# Editing a minibinder against an acyl carrier protein

A serine at the start of a helix is the landmark of this binding site, with leucines and acidic residues gathered around it. The target is an acyl carrier protein from Nocardioides, one of a family that carries acyl chains on a phosphopantetheine arm attached to a conserved serine.

Target sequence: MTSAPHDDVHADIAELLAQIIEVPVSEITPQARFVEDLAVDSLSLLELVIGIEERFGVVIPDSEVIGLVRVEDATTYVVRAAV

The starting minibinder, 94 residues long: SNKEDILALIEKLTDIVKKYFDEGDAEEVIKEIKDIVKNNDEILDIFAKLTKLLEEEADNSPSGVAFFFEIMIAVAANYGTSLKDLFREYLKRQ

Structure prediction before any mutation:
């Protein structure tokens, strides 16, 4: 699997999250914090992680999920895991 | 019957979560939950109830989210699985 461009990965993650929390995708910036800025709750974050694993064919260990604070944290993980 | 056992188990989990939530001692809550939730064929019902209890009692704050994950990861591990896999099975039943 070739490395996915960072911007393409962000766009896919943002689209997944926008569907989960029912907001316009434009609200989901790389710097946005899941909890503080987007009001993402625990189940929505877990749903996002599952969607990311399915979309990109990666594994995000449970221990890494706790460290996902900003949208870009998830993007960076996926870009690195796809290599 | 299995239904009566599950309801009694859920009631115990409710009491434990409420008792320890204000104290913030996730390790003690995890220990008591592990002792209660030993039956794998009831895990999805327990997961669903515990999830709702933690969402209702936890603030939607970074620390509340961290507390939720600490508890639920440990519960899933007690059943030999990951939180994500347990949640995938839960979603299939919805």
């Amino acid at each position: 699997m070739t490395s996915a461009p960072h911007d393409d990965v962000h766009a896919d993650i943002a689209e997944l999250l926008a569907q989960i929390i029912e907001v316009p995708v434009s609200e989901i910036t790389p710097q946005a914090r899941f909890v503080e800025d987007l009001a993402v709750d625990s189940l929505s974050l877990l749903e996002l992680v599952i969607g990311i694993e399915e979309r990109f064919g990666v594994v995000i260990p449970d221990s890494e999920v706790i460290g996902l604070v900003r949208v870009e944290d998830a993007t960076t993980y996926v870009v690195r895991a796809a290599v | 019957s299995n239904k009566e056992d599950i309801l009694a188990l859920i009631e115990k989990l409710t009491d434990i979560v409420k008792k320890y939530f204000d104290e913030g001692d996730a390790e003690e809550v995890i220990k008591e939950i592990k002792d209660i939730v030993k039956n794998n064929d009831e895990i999805l019902d327990i997961f669903a109830k515990l999830t709702k209890l933690l969402e209702e009692e936890a603030d939607n704050s970074p620390s509340g989210v961290a507390f939720f994950f600490e508890i639920m990861i440990a519960v899933a591990a007690n059943y030999g699985t990951s939180l994500k896999d347990l949640f995938r099975e839960y979603l299939k039943r919805q």

Every structure and binding effect here is a computed estimate, and none has been tested at the bench. Each mutant is built on the best design so far, called the baseline, and compared with it.

## A58L

My read on A58L is that it probably gains affinity, going by the prediction. Neither the alanine nor the larger leucine at this binder loop position keeps a steady contact with the target, so the contacts don't explain the gain. A58L joins the baseline.

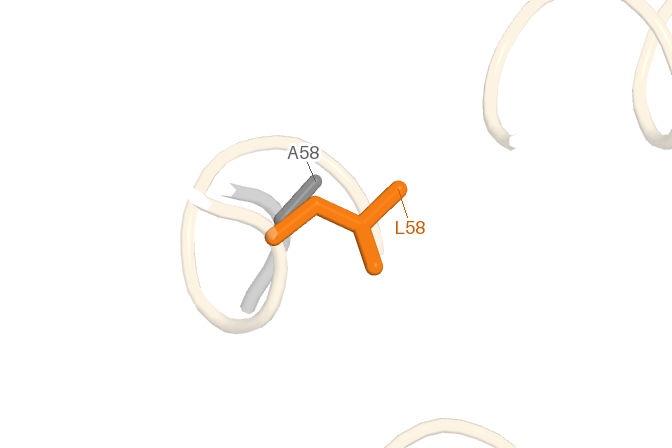
A58L, with the old side chain in gray and the new in orange; target residues are blue in the close-ups, though none is near enough to appear here. These views use one predicted model apiece and draw its polar contacts as dashes; the text goes by what most predictions agree on, which may be fewer bonds.

## F69R

With F69R in place, the binder is predicted to bind far worse. Its F69, on helix 4, rests against target S42, L45, L46, V65 and I66, a largely hydrophobic patch. With arginine there, no reliable binding arrangement emerges, probably because burying a charge among those side chains is costly. F69 stays.

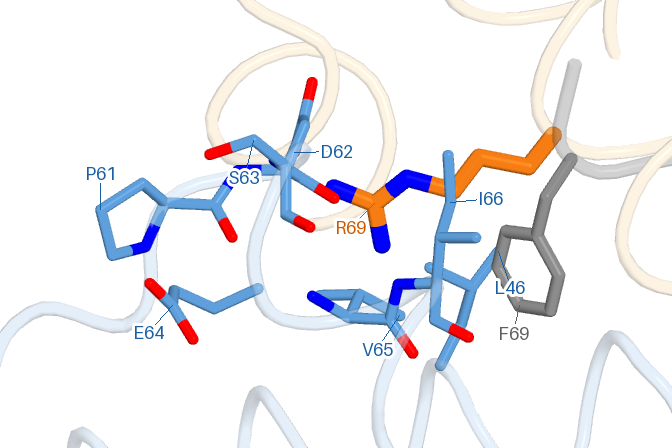
F69R laid onto the earlier design's pose, with target residues including L46, D62, V65 and I66.

## K84R

The K84R mutant shows essentially unchanged modelled binding. Binder K84 forms salt bridges with target E53 and D62 and a hydrogen bond to the backbone of target I60. Arginine preserves these while its packing shifts, and binder E55 picks up contact with target L43. Either positive side chain seems to suit this acidic spot, and the baseline keeps lysine.

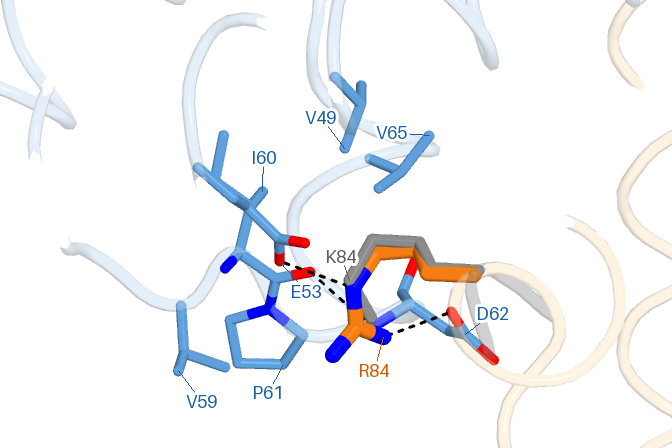
K84R beside target V49, E53, I60, P61 and D62.

## S61D

Once S61D is introduced, binding is expected to fall far below the baseline. The binder's loop serine only grazes target V35, yet the mutant can't be placed on the target with confidence. That light contact explains little, though an added negative charge may be unwelcome near target E36 and D41. The edit is dropped.

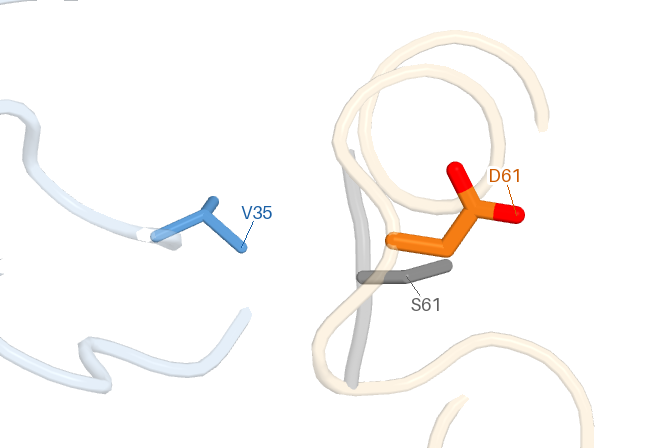
S61D next to target V35.

## S82A

I read the prediction for S82A as a large loss in affinity. Binder S82 just brushes target D62, and the alanine version finds no dependable pose. The serine sits immediately before helix 5, so its hydroxyl may help organize the start of that helix, something alanine cannot do. S82 is retained.

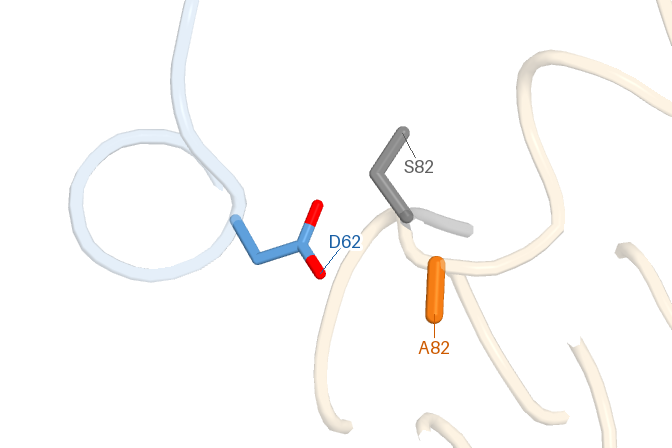
S82A next to target D62.

## F69K

With F69K, computed binding is much weaker. The binder gives up the ring that lay against target L45, L46, V65 and I66, and the complex becomes uncertain. As with arginine, the likely trouble is a charged group on a greasy surface. The baseline is unchanged.

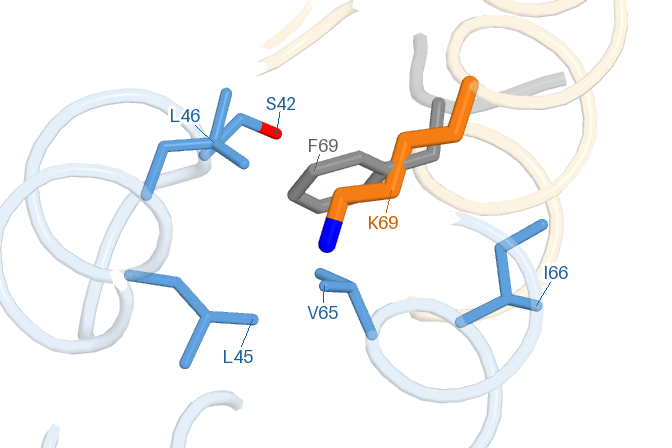
F69K among target S42, L45, L46, V65 and I66.

## S61M and K84R

The mutant carrying S61M and K84R shows far poorer predicted binding. Binder M61 skims target V35 as serine did. R84 keeps its links to target E53 and I60 but loses the D62 salt bridge and V49 packing. Binder N60 and P62 also come away from target D41 and E36, respectively.

Since K84R alone was neutral, a bulky methionine disturbing the loop is a reasonable suspect, though the combination could be responsible. Neither edit is kept.

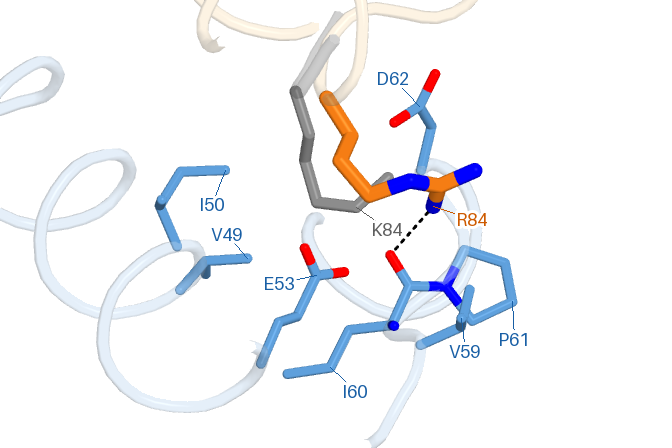
The K84R edit of this pair, with target V49, E53, I60 and D62.

## V37I

Once V37I is made, binding is expected to rise above the baseline. This position on binder helix 2 has no lasting target contact with either side chain. Elsewhere, binder N60 gains a hydrogen bond to the backbone of target V40, while binder F69 loses contact with target S42. The extra methyl group may act indirectly by adjusting the binder's own packing. V37I is carried forward with A58L.

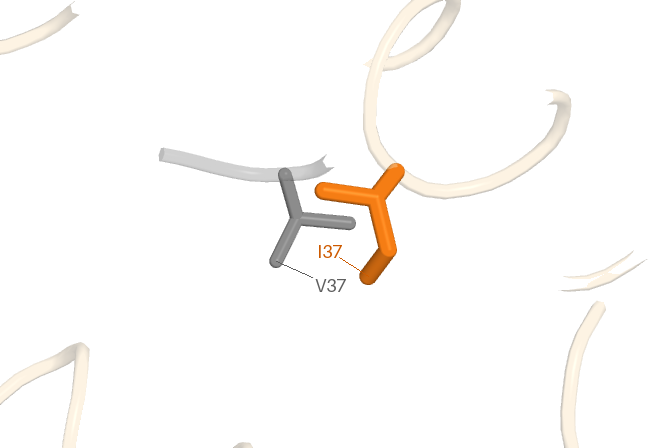
V37I, with the old binder laid onto the new pose and no target residue close enough to draw.

## F68H

My read on F68H is probably no real difference in predicted affinity. Binder F68, on helix 4, lies against target S42 and L43. Histidine gives up L43 but stays against S42 and hydrogen bonds to it, while binder F69 regains its S42 contact. The polar bond may offset the lost hydrophobic packing. The baseline keeps F68.

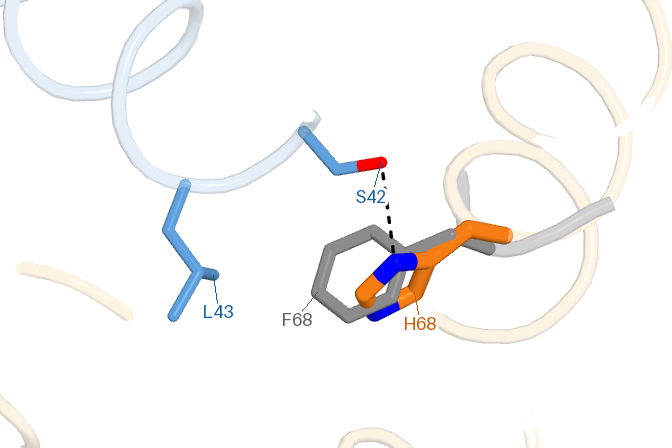
F68H beside target S42 and L43.

## V65T

With V65T in place, the binder is predicted to bind about as well as before. Its own V65, on helix 4, leans on target V35, whereas threonine only brushes target V35 and S42. Binder F69 regains target S42, and binder N60 loses its bond to target V40. Threonine's valine-like shape may be why it is tolerated, but the edit isn't adopted.

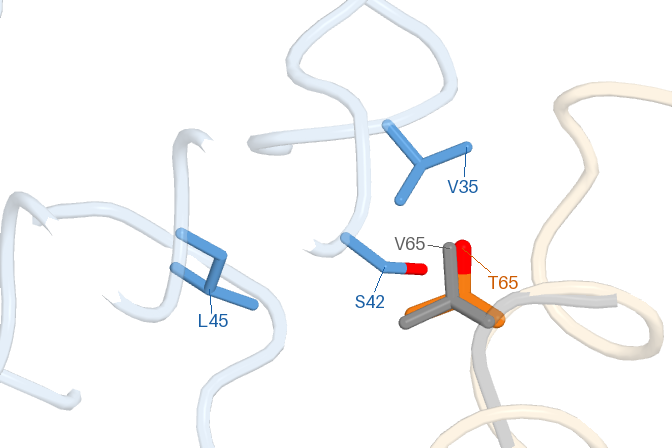
Binder V65T with target V35, S42 and L45.

## E55K and F69V

The mutant combining E55K and F69V shows poorer computed binding. On binder helix 3, E55 lightly touches target L43, and lysine makes no steady contact. Valine at binder position 69 still reaches target V65 and I66 but no longer L45 or L46. Reduced coverage of that patch is a plausible cause, although the two effects can't be separated. Both edits are discarded.

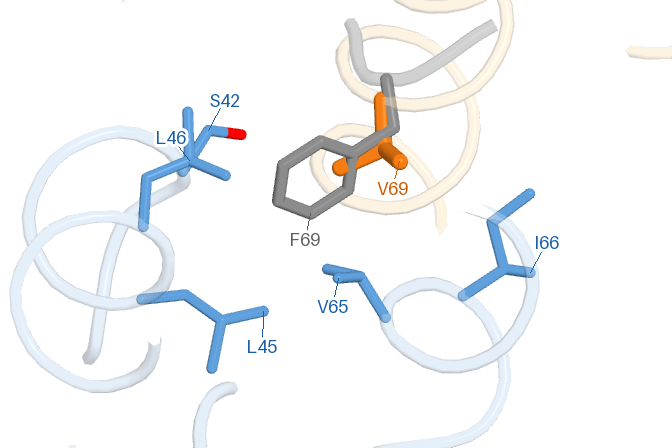
The F69V edit, with target S42, L45, L46, V65 and I66.

## V65W

With V65W, binding is expected to drop sharply from the baseline. Where the binder's valine met target V35, tryptophan spreads over target F34, V35, D41, S42 and L45, and binder F69 regains S42. More contact need not mean a better fit: the large ring may crowd a space suited to valine or threonine. Valine stays.

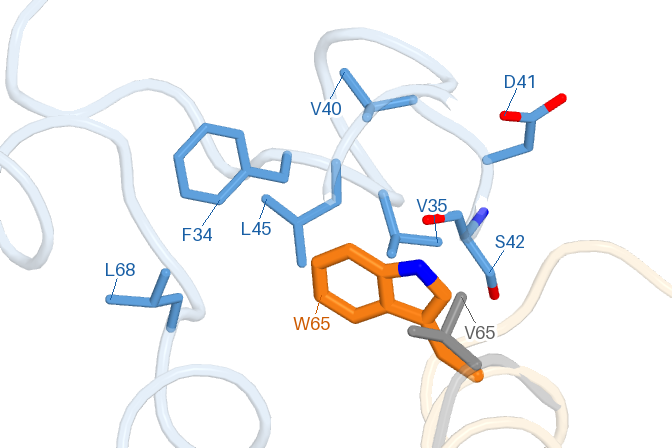
Binder V65W amid target residues including F34, V35, D41, S42 and L45.

## L83R

For L83R, my read of the prediction is a heavy loss in affinity. Binder L83, on helix 5, nestles against target L46 and hydrogen bonds through its backbone to target D62. The arginine mutant yields no trustworthy pose. Despite the acids nearby, this side chain seems to need to be hydrophobic, and the baseline keeps leucine.

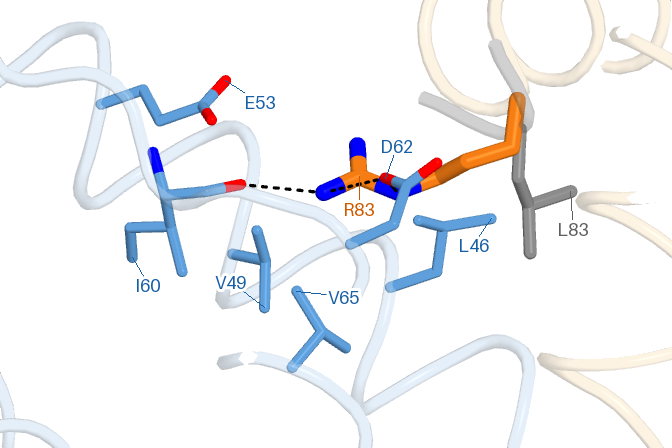
L83R with target residues including L46, V49, E53 and D62.

## N60R and S82D

With N60R and S82D in place, the modelled binder plausibly binds worse. Its loop residue N60 hydrogen bonds to the backbone of target A39 and V40 and rests on D41. Arginine trades all of that for a glancing touch on target V35. Meanwhile, binder D82 puts a negative charge near target D62. Either change could hurt, and neither is kept.

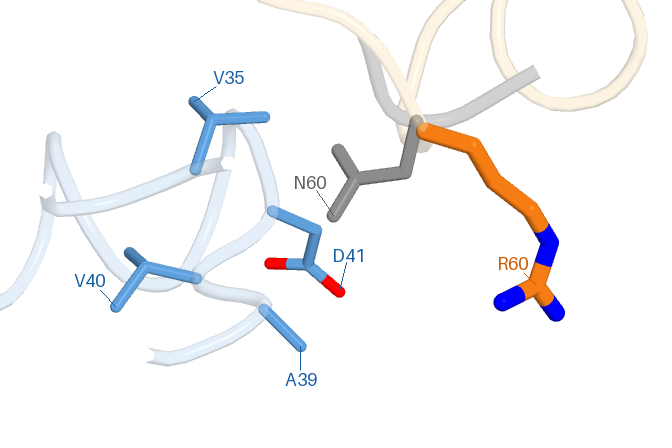
The N60R edit, with target V35, A39, V40 and D41.

## F47G and F69L

The mutant with F47G and F69L shows much poorer predicted binding, with no convincing placement on the target. Binder F47 only grazes target L43, but glycine could destabilize helix 3, where it sits. Leucine at binder position 69 may also cover the target's hydrophobic patch less well than the ring did. The blame can't be divided, and both phenylalanines remain.

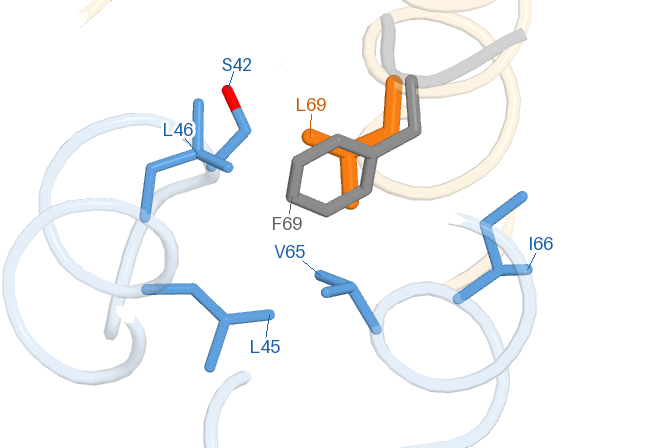
The F69L edit, with target S42, L45, L46, V65 and I66.

## K3P and S61T

Once K3P and S61T are added, binding is expected to improve on the baseline. Binder position 3, in helix 1, has no steady target contact before or after, and T61 skims target V35 just as serine did. Binder F69 regains target S42. These small differences don't clearly explain the gain or show which edit supplies it. Both enter the baseline.

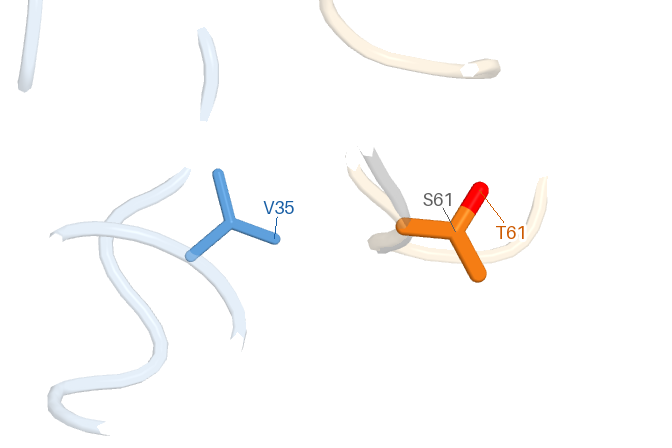
The S61T edit next to target V35.

## N60K and F68L

My read on N60K with F68L is a large predicted loss in affinity. Lysine at binder position 60 loses the bonds to the backbone of target A39 and V40, along with the D41 contact, and merely brushes V35. Binder L68 keeps target S42 but loses L43. The loop changes echo N60R, though again a second edit clouds the cause. Neither is adopted.

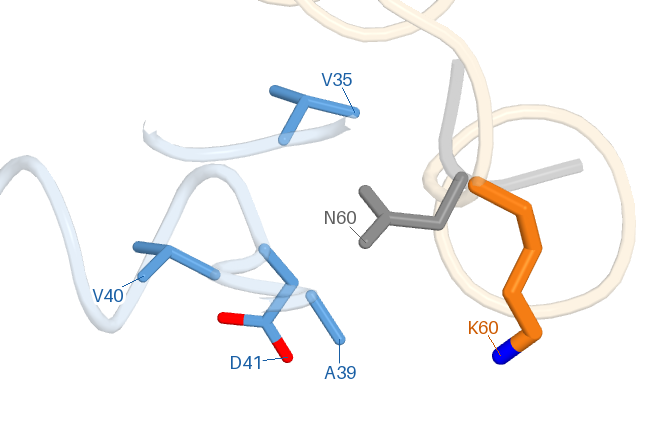
The N60K edit, with target V35, A39, V40 and D41.

## The design with K3P, V37I, A58L and S61T

The best design overall is: SNPEDILALIEKLTDIVKKYFDEGDAEEVIKEIKDIIKNNDEILDIFAKLTKLLEEELDNTPSGVAFFFEIMIAVAANYGTSLKDLFREYLKRQ

It is predicted to bind far better than the starting design, and its modelled interface is confident. None of its four edits is at a main contact position, which suggests that they help indirectly, through the binder's shape.

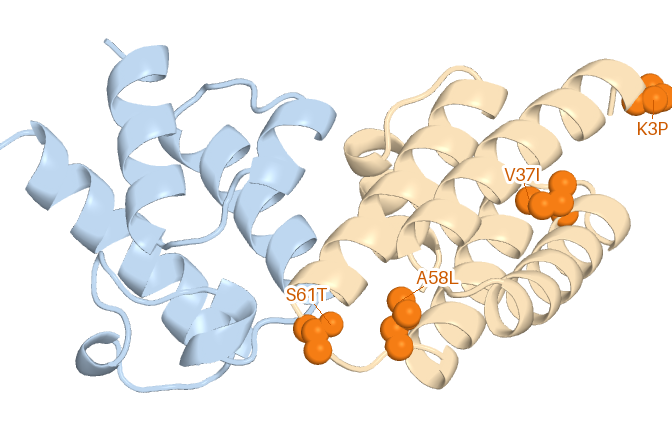
The final complex, with the target in pale blue, the binder in pale orange and the side chains changed by K3P, V37I, A58L and S61T as orange spheres.

## What this target wants

The predictions favor a hydrophobic center. Binder F69 covers target L45, L46, V65 and I66, binder L83 meets target L46, and binder F87 lies across target L43, L46, E47 and I50. Binder T51, P62 and I73 extend the packing.

Around that center, they favor matched polar groups: lysine or arginine at binder position 84 for target E53 and D62, supported by binder R88, and asparagine at 60 for the target's loop backbone. N60 was only changed alongside other edits, and T51, P62, I73, F87 and R88 were never varied, so their roles rest mainly on contacts.

Elsewhere on the binder, the models accept phenylalanine or histidine at 68 and prefer valine or threonine at 65, serine or threonine at 61, and serine at 82. They argue against positive charge at 69 or 83, a bulky ring at 65, aspartate at 61 and alanine at 82.